User: The target is an ssDNA-binding protein.

Target sequence: MFKNIQTIDNRIGARITELNPVYDSRKSFYGKAMVLEDGNTIALRSYDTIVAEIKDGKAEVYGTYSMTTMRHIKDFLYQNGFEVGTKKFIEKTYIKG

Starting minibinder: NNYPMGPPLSPEVEREVVRAFQMLLDQMIASGEARGMSEDDIIDKILDMIGPEYPDEDDDHIMKTVYDFLA

Modelled complex:
């Protein structure tokens, strides 16, 4: 349930859908990974934190996150056609620095 | 994973990871924190505790070690 995010994003017309694993071996992320789509931007919420975005064909990961959040990030990137790999690869490739 | 990873964990690090997992799981059960959690939630929480203790190791190797132990 996207109560806090839905409240904020619904004011600007964002769409919120569940991210289901395709890259990861799990069968579900249990609603803990959500994709927020707002026109030009697709963002990933992992638990209660917006952790990544795709805008104008470019992906950005906002920081260094836990092992479990990295699972969500990898699927988010993979399903949108971006290269994935280890945590170190993701950090070097997608964190602006 | 399709990205080249560094070398696997050493046997000593593998044993340390397994021991830490066992200890943390036992602590969660003893405290009652594990009650009402799914198996995946428990594993996720423990992995998030172990990961920072090995900042120079690839998280994917740590996860593989834990899942191999649980298999």
């Amino acid at each position: 349930m996207f109560k806090n995010i839905q409240t904020i994003d619904n004011r600007i017309g964002a769409r919120i859908t569940e991210l289901n694993p395709v890259y990861d071996s799990r069968k579900s992320f249990y609603g803990k990974a959500m994709v927020l789509e707002d026109g030009n931007t697709i963002a990933l919420r992992s638990y209660d934190t917006i952790v990544a975005e795709i805008k104008d064909g470019k992906a950005e990961v906002y920081g260094t996150y836990s092992m479990t959040t990295m699972r969500h990030i990898k699927d988010f990137l993979y399903q949108n056609g971006f290269e994935v790999g280890t945590k170190k690869f993701i950090e070097k490739t997608y964190i602006k620095g | 994973n399709n990205y080249p990873m560094g070398p696997p964990l050493s046997p000593e690090v593998e044993r340390e990871v397994v021991r830490a997992f066992q200890m943390l799981l036992d602590q969660m059960i003893a405290s009652g924190e594990a009650r009402g959690m799914s198996e995946d939630d428990i594993i996720d929480k423990i992995l998030d505790m172990i990961g920072p203790e090995y900042p120079d190791e690839d998280d994917d190797h740590i996860m593989k070690t834990v899942y191999d132990f649980l298999a």

All structures and binding effects discussed here are computed predictions, not measurements.

Does changing binder aspartate 59 to methionine give a stronger binder, a weaker binder or no change?

Advisor: A weaker binder is predicted. Asp59, in the binder's third helix, rests against target Met67 and Lys87 and forms a salt bridge with the lysine. Methionine cannot keep that charge pair, which may be why the variant has no reliable placement on the target. The starting design remains the reference, the best so far.

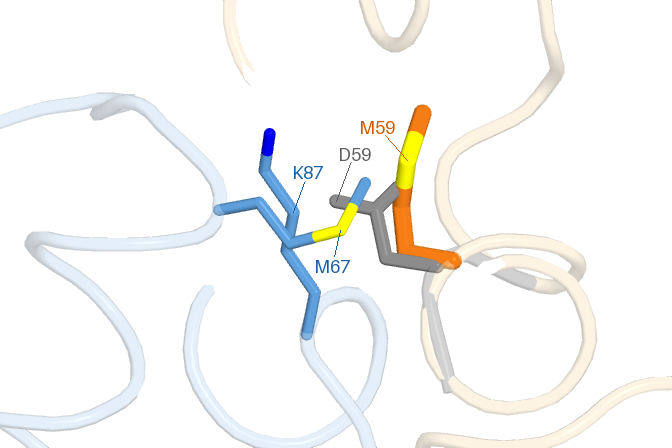
Aspartate 59 to methionine on the earlier pose, with the old side chain gray, the new one orange and target Met67 and Lys87 blue. The close-ups each come from a single predicted structure, whose polar contacts are dashed; the text counts only contacts that most of the models share.

User: How do asparagine 2 to serine and aspartate 48 to proline alter the interaction?

Advisor: The predicted interaction is diminished. Binder Asn2 is a loop residue with no steady partner, but Asp48, in the second helix, hydrogen-bonds to the backbone and side chain of target Thr68. Proline cannot make those bonds and may distort the helix, though the variant's placement is uncertain and the two effects cannot be separated.

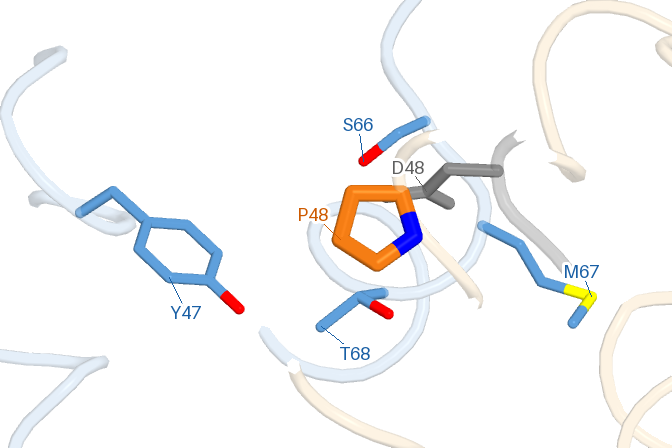
Aspartate 48 to proline, beside target Ser66, Met67 and Thr68.

User: Will asparagine 2 to proline with histidine 61 to tryptophan let the binder engage more strongly?

Advisor: Yes, more strongly in the model. Binder Pro2 gains a contact with target Tyr23, while position 61, in the third helix, has no steady contact before or after. The binder shifts, and its Tyr3 and Met5 leave target Phe89 and Thr86, respectively. Proline against an aromatic ring is plausibly favorable, but neither substitution can be credited alone. Both enter the reference.

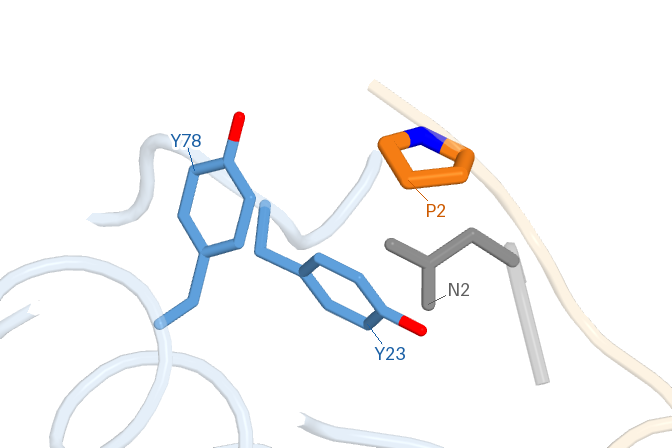
Asparagine 2 to proline near target Tyr23 and Tyr78, with the old binder laid onto the new pose.

User: How do aspartate 48 to glutamine and tyrosine 67 to glutamate affect recognition of the target?

Advisor: Recognition is predicted to worsen. Binder Gln48 only grazes target Ser66 and Thr68, losing the aspartate's hydrogen bonds. In the binder's third helix, Tyr67 hydrogen-bonds to target Arg26 and Arg71, whereas Glu67 forms a salt bridge with Arg71 alone. The binder also shifts, and the new charge pair apparently fails to cover the losses.

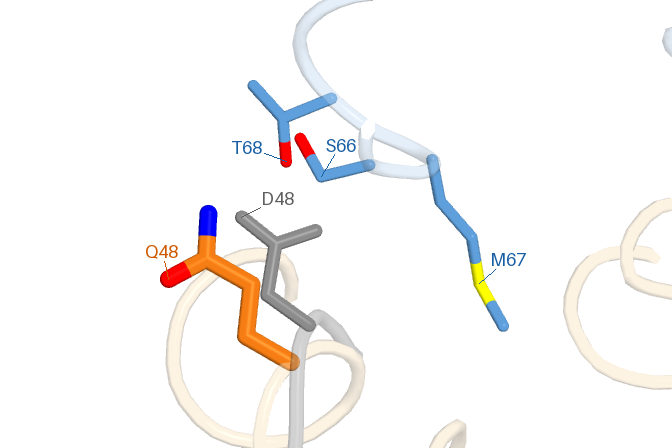
Aspartate 48 to glutamine, beside target Ser66, Met67 and Thr68.

User: Sort asparagine 1 to leucine with aspartate 58 to tyrosine: stronger, weaker or unchanged?

Advisor: Much weaker, by prediction, with no dependable bound arrangement. The binder's loop residues Asn1 and Asp58 only brush target Tyr23 and Thr86, respectively, so their contacts do not explain a loss this large.

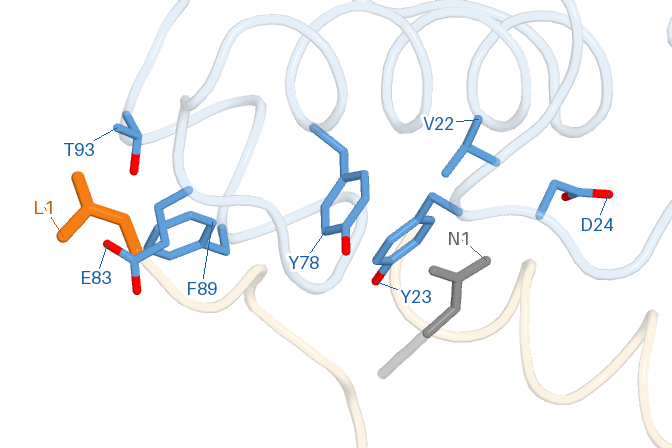
Asparagine 1 to leucine on the earlier pose, near target Tyr23, Tyr78 and Phe89.

User: State how aspartate 58 to glutamate with methionine 63 to tryptophan alters the interaction.

Advisor: The computed interaction is greatly diminished, and the binder's position becomes uncertain. Binder Asp58 lies lightly against target Thr86, and glutamate preserves its charge. Met63, in the binder's third helix, fits against target Met67 and Arg71. A rigid tryptophan may be too bulky there, although it is not tested alone.

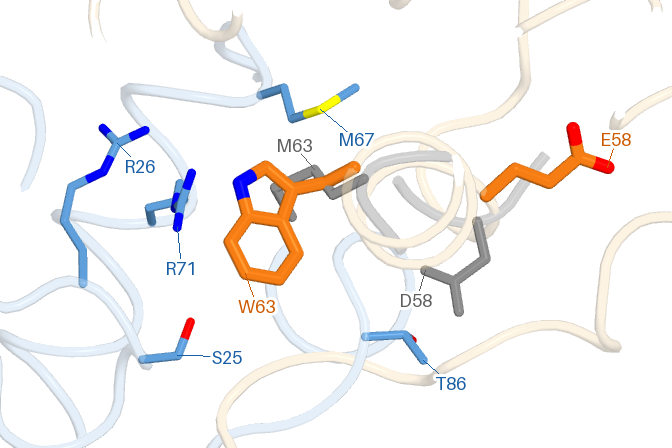
Methionine 63 to tryptophan and aspartate 58 to glutamate on the earlier pose, with target Met67, Arg71 and Thr86.

User: Will tyrosine 3 to histidine with aspartate 60 to tyrosine strengthen engagement?

Advisor: No, predicted binding is about as strong. Binder His3 settles against target Tyr23, which Tyr3 only skims, and binder Asp58 gains contact with target Thr86 and a hydrogen bond to the Lys87 backbone. However, binder positions 60 and 59 lose their salt bridges to target Lys74 and Lys87. Gains and losses seem to cancel, and the reference stays.

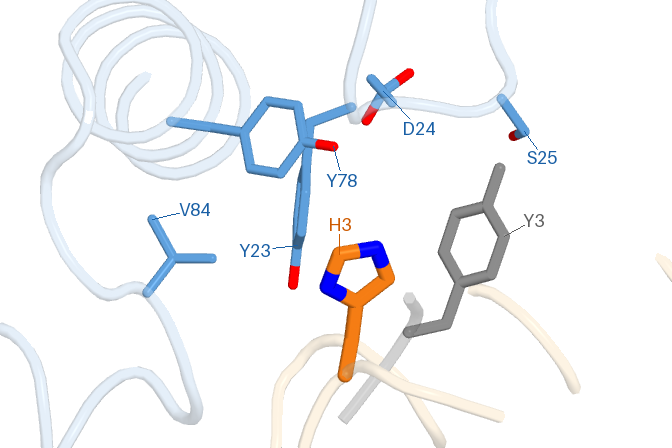
Tyrosine 3 to histidine, near target Tyr23, Asp24 and Ser25.

User: How do tyrosine 3 to isoleucine and isoleucine 62 to tyrosine change recognition?

Advisor: Modelled recognition worsens sharply, and no convincing complex emerges. Binder Tyr3 has only glancing contacts, whereas Ile62, in the third helix, lies against target Met67. A larger, more polar tyrosine could disrupt that hydrophobic fit, but the loop substitution may contribute too.

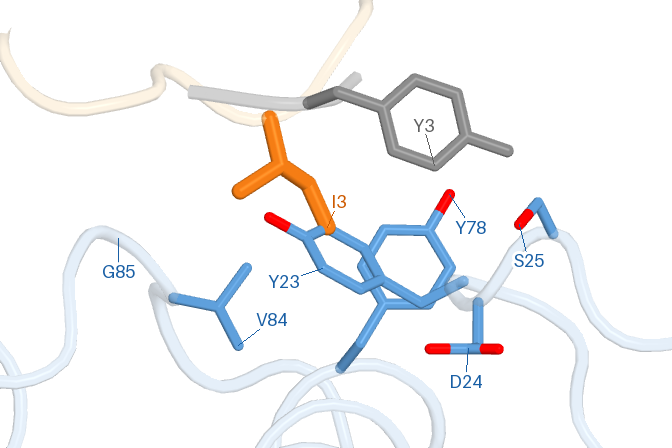
Tyrosine 3 to isoleucine on the earlier pose, near target Tyr23, Asp24 and Ser25.

User: Is the binder stronger, weaker or unchanged with proline 4 to serine and aspartate 48 to asparagine?

Advisor: It is predicted to be weaker. Pro4 in the binder's loop sits against target Gly85, while Ser4 just reaches Thr86. Binder Asn48 keeps the hydrogen bonds to target Thr68 but fits less closely, and binder Asp58 gains contact with Thr86. Losing either the proline contact or the charge at 48 could be responsible.

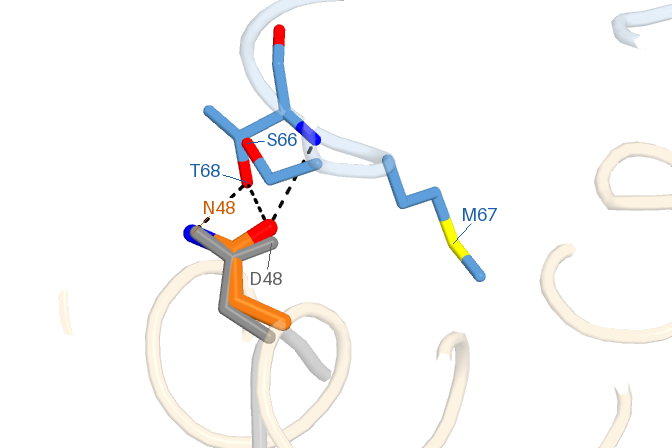
Aspartate 48 to asparagine, beside target Ser66, Met67 and Thr68.

User: What does aspartate 59 to methionine do to the interaction in the current reference?

Advisor: It greatly diminishes the predicted interaction. Binder Asp59 still touches target Met67 and pairs with Lys87. With methionine the binder again cannot be placed reliably, consistent with that salt bridge mattering in this background.

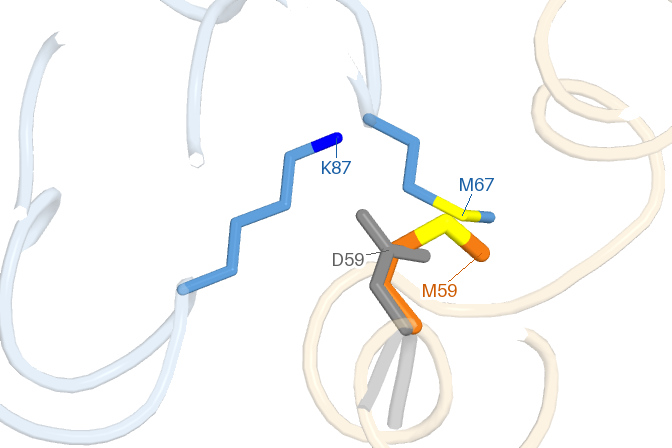
Aspartate 59 to methionine on the earlier pose, with target Met67 and Lys87.

User: Will glutamate 53 to methionine together with aspartate 59 to methionine make the binder engage more strongly?

Advisor: Yes, far more strongly, according to the prediction. Binder Met59 gives up the salt bridge but nestles among target Met67, Met70, Lys74 and Lys87, where methionines and the hydrocarbon stems of lysines suit a flexible nonpolar chain.

Met59 alone does much worse in the same reference, so the substitution at 53 makes the difference. Yet that position, in the binder's second helix, has no steady target contact as either residue. The effect may be indirect, perhaps through the binder's own conformation, and Met53 is not tested alone. Both methionines join the reference.

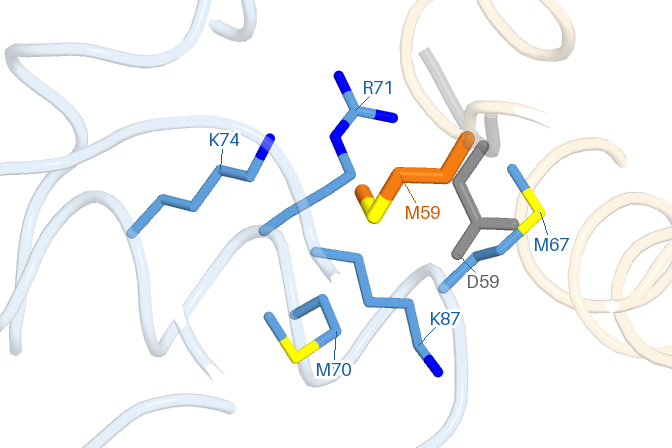
Aspartate 59 to methionine, among target Met67, Met70, Lys74 and Lys87.

User: How does proline 52 to valine alter recognition?

Advisor: Predicted recognition improves. Neither residue makes steady contact with the target. Elsewhere, binder Pro4 gains contact with target Gly85, while binder Asp44 and Asp48 lose their close fit against target Thr68. These changes do not clearly explain the gain, though removing a proline may steady the second helix. Val52 is carried forward.

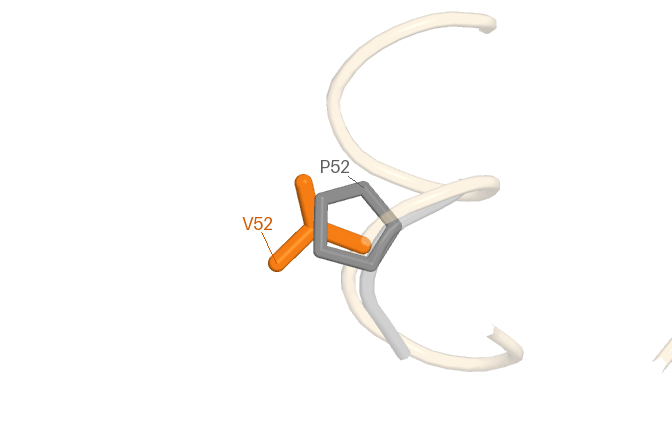
Proline 52 to valine, with no target residue close enough to be drawn.

User: Where does aspartate 48 to glutamate fall: stronger, weaker or no change?

Advisor: Much weaker in the prediction. Binder Asp48 sits against target Ser66 and hydrogen-bonds to the backbones of Met67 and Thr68 and to the Thr68 side chain. Glu48 bonds to Ser66 and Thr68 but loses the Met67 backbone bond and the snug Ser66 contact. Since the charge is the same, the extra length probably spoils the fit.

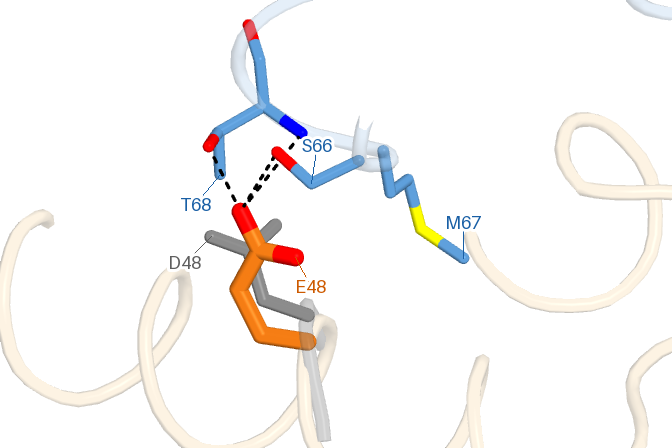
Aspartate 48 to glutamate, beside target Ser66, Met67 and Thr68.

User: State how tyrosine 67 to glutamine alters the interaction.

Advisor: It leaves the computed interaction essentially unaltered. Binder Tyr67 hydrogen-bonds to target Arg26 and Arg71, while Gln67 merely brushes target Ser25. Those bonds appear dispensable, perhaps because binder Asp40 and Asp44 already engage the arginines. The reference keeps Tyr67.

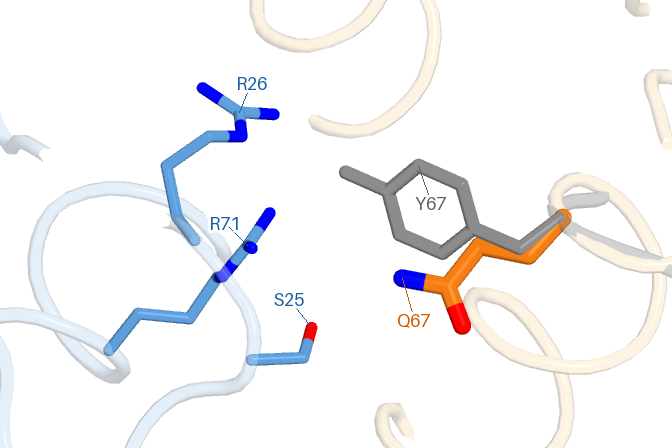
Tyrosine 67 to glutamine, near target Ser25, Arg26 and Arg71.

User: Will methionine 59 to arginine let the binder engage more strongly?

Advisor: No, it is expected to bind far less strongly, and no trustworthy docking is found. Binder Met59 lies among target Met67, Met70, Lys74 and Lys87. Arginine would bring a positive charge close to both lysines, probably replacing a nonpolar fit with repulsion.

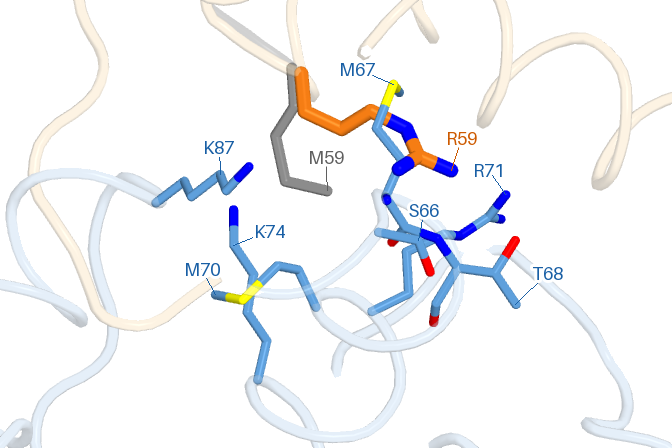
Methionine 59 to arginine on the earlier pose, among target Met67, Met70, Lys74 and Lys87.

User: What happens to recognition with methionine 63 to glutamate?

Advisor: It worsens greatly in the model. Binder Glu63 forms a salt bridge with target Arg71 but gives up methionine's close fit against Met67 and Arg71, and it approaches the like charge of target Asp24. Binder Tyr67 also loses its bond to Arg71. Nonpolar contact seems worth more here than another charge pair.

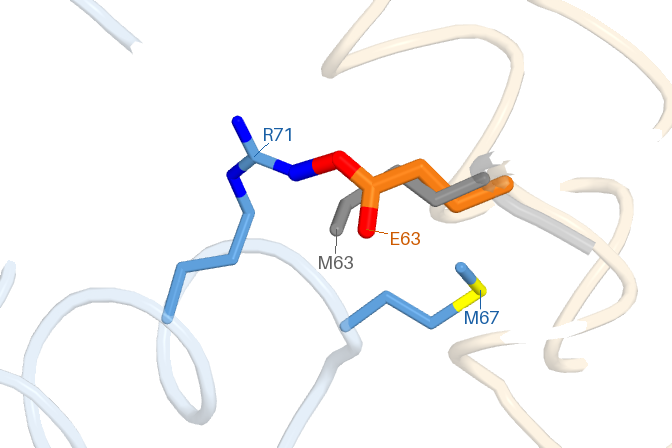
Methionine 63 to glutamate, beside target Met67 and Arg71.

User: Classify methionine 59 to tyrosine with methionine 63 to aspartate as stronger, weaker or unchanged.

Advisor: Much weaker, as modelled. Binder Tyr59 keeps contact with target Met67 and Lys87 but not Met70 or Lys74, and binder Asp63 trades nonpolar contact for salt bridges to target Arg26 and Arg71. Binder Pro2 gains contact with target Tyr23, while the binder's Pro4, Asp40 and Tyr67 each give up some contact. Poorer coverage of the target's methionines is a likely cause, though neither substitution is isolated.

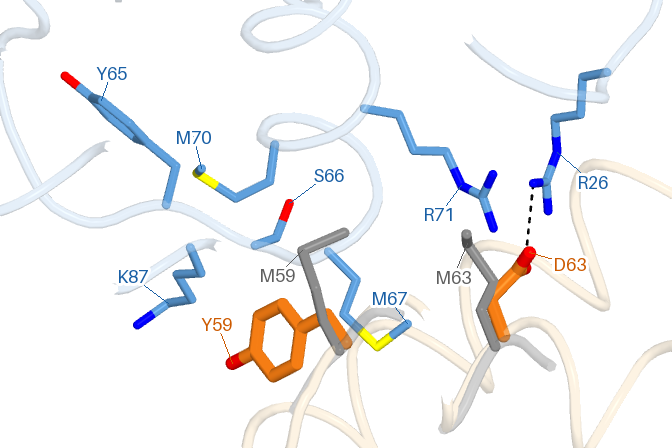
Methionine 59 to tyrosine and methionine 63 to aspartate, with target Arg26, Met67, Met70, Arg71 and Lys87.

User: How does methionine 5 to lysine alter the interaction?

Advisor: The predicted interaction is about the same. Either residue in this binder loop only grazes target Thr86, which suggests a peripheral position. Binder Pro4 and Asp48 ease away from target Gly85 and Ser66 at no evident cost. The reference keeps Met5.

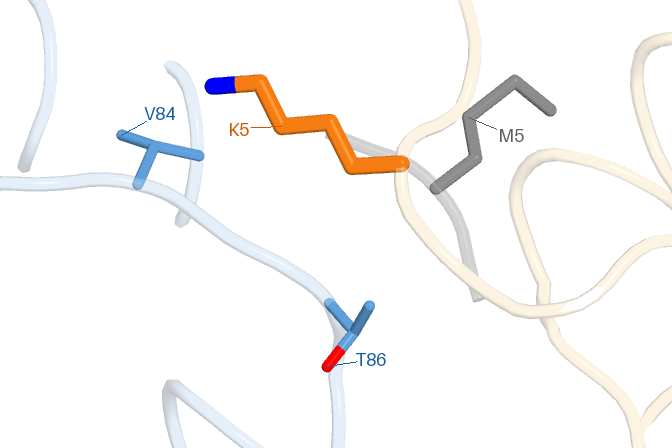
Methionine 5 to lysine, near target Val84 and Thr86.

User: Will aspartate 48 to serine with aspartate 56 to arginine strengthen engagement?

Advisor: No, predicted binding is far weaker, with no well-defined complex. Serine is shorter and uncharged, so it probably cannot reproduce binder Asp48's bonds to target Met67 and Thr68. Asp56, in a binder loop, lies just within reach of target Lys88, which could repel arginine. Either substitution may contribute, and neither is kept.

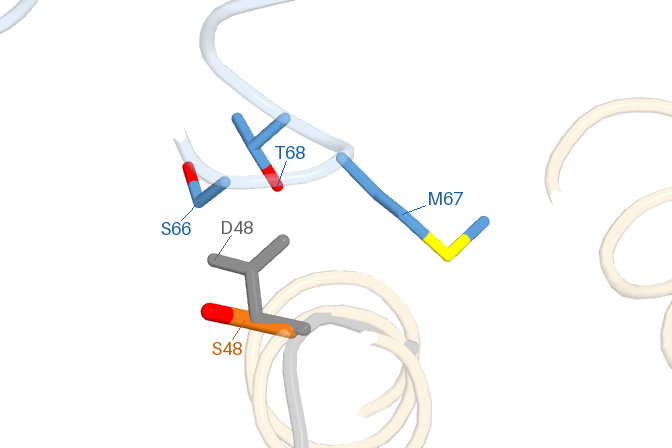
Aspartate 48 to serine on the earlier pose, beside target Ser66, Met67 and Thr68.

User: Which design is best overall, and what does this target want from a binder?

Advisor: The best design carries asparagine 2 to proline, proline 52 to valine, glutamate 53 to methionine, aspartate 59 to methionine and histidine 61 to tryptophan. It is predicted to bind far better than the start, with a confidently modelled interface.

Final sequence: NPYPMGPPLSPEVEREVVRAFQMLLDQMIASGEARGMSEDDIIDKILDMIGVMYPDEDMDWIMKTVYDFLA

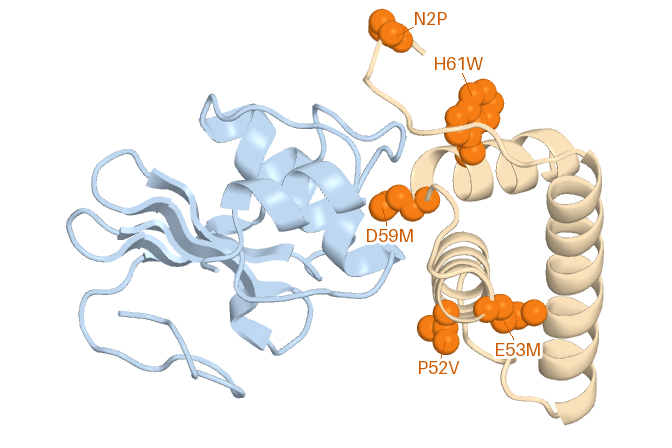
The whole final complex, with the target pale blue, the binder pale orange and side chains that differ from the start as orange spheres.

The predictions favor a nonpolar cluster around target Met67, made of binder Leu47, Met59, Ile62 and Met63. Methionine at 59 is favored only alongside Met53, which, like Val52, shows that positions without steady target contact can matter.

Acidic residues surround this cluster. Binder Asp40 pairs with target Arg26, Asp41 with Lys32, Asp44 with Arg26 and Arg71, and Asp60 with Lys74, although no variant tests these individually. At binder position 48 the predictions favor aspartate, whose short side chain meets the backbone of target Met67 and Thr68, and every variant replacing it fares worse. The binder's edges are more forgiving, accepting lysine at 5 or glutamine at 67.

The predictions argue against arginine at 59, a longer acid at 48, and trading Met63 for a salt bridge. Large aromatics at 59, 62 and 63 also look best avoided, though that evidence comes only from paired substitutions.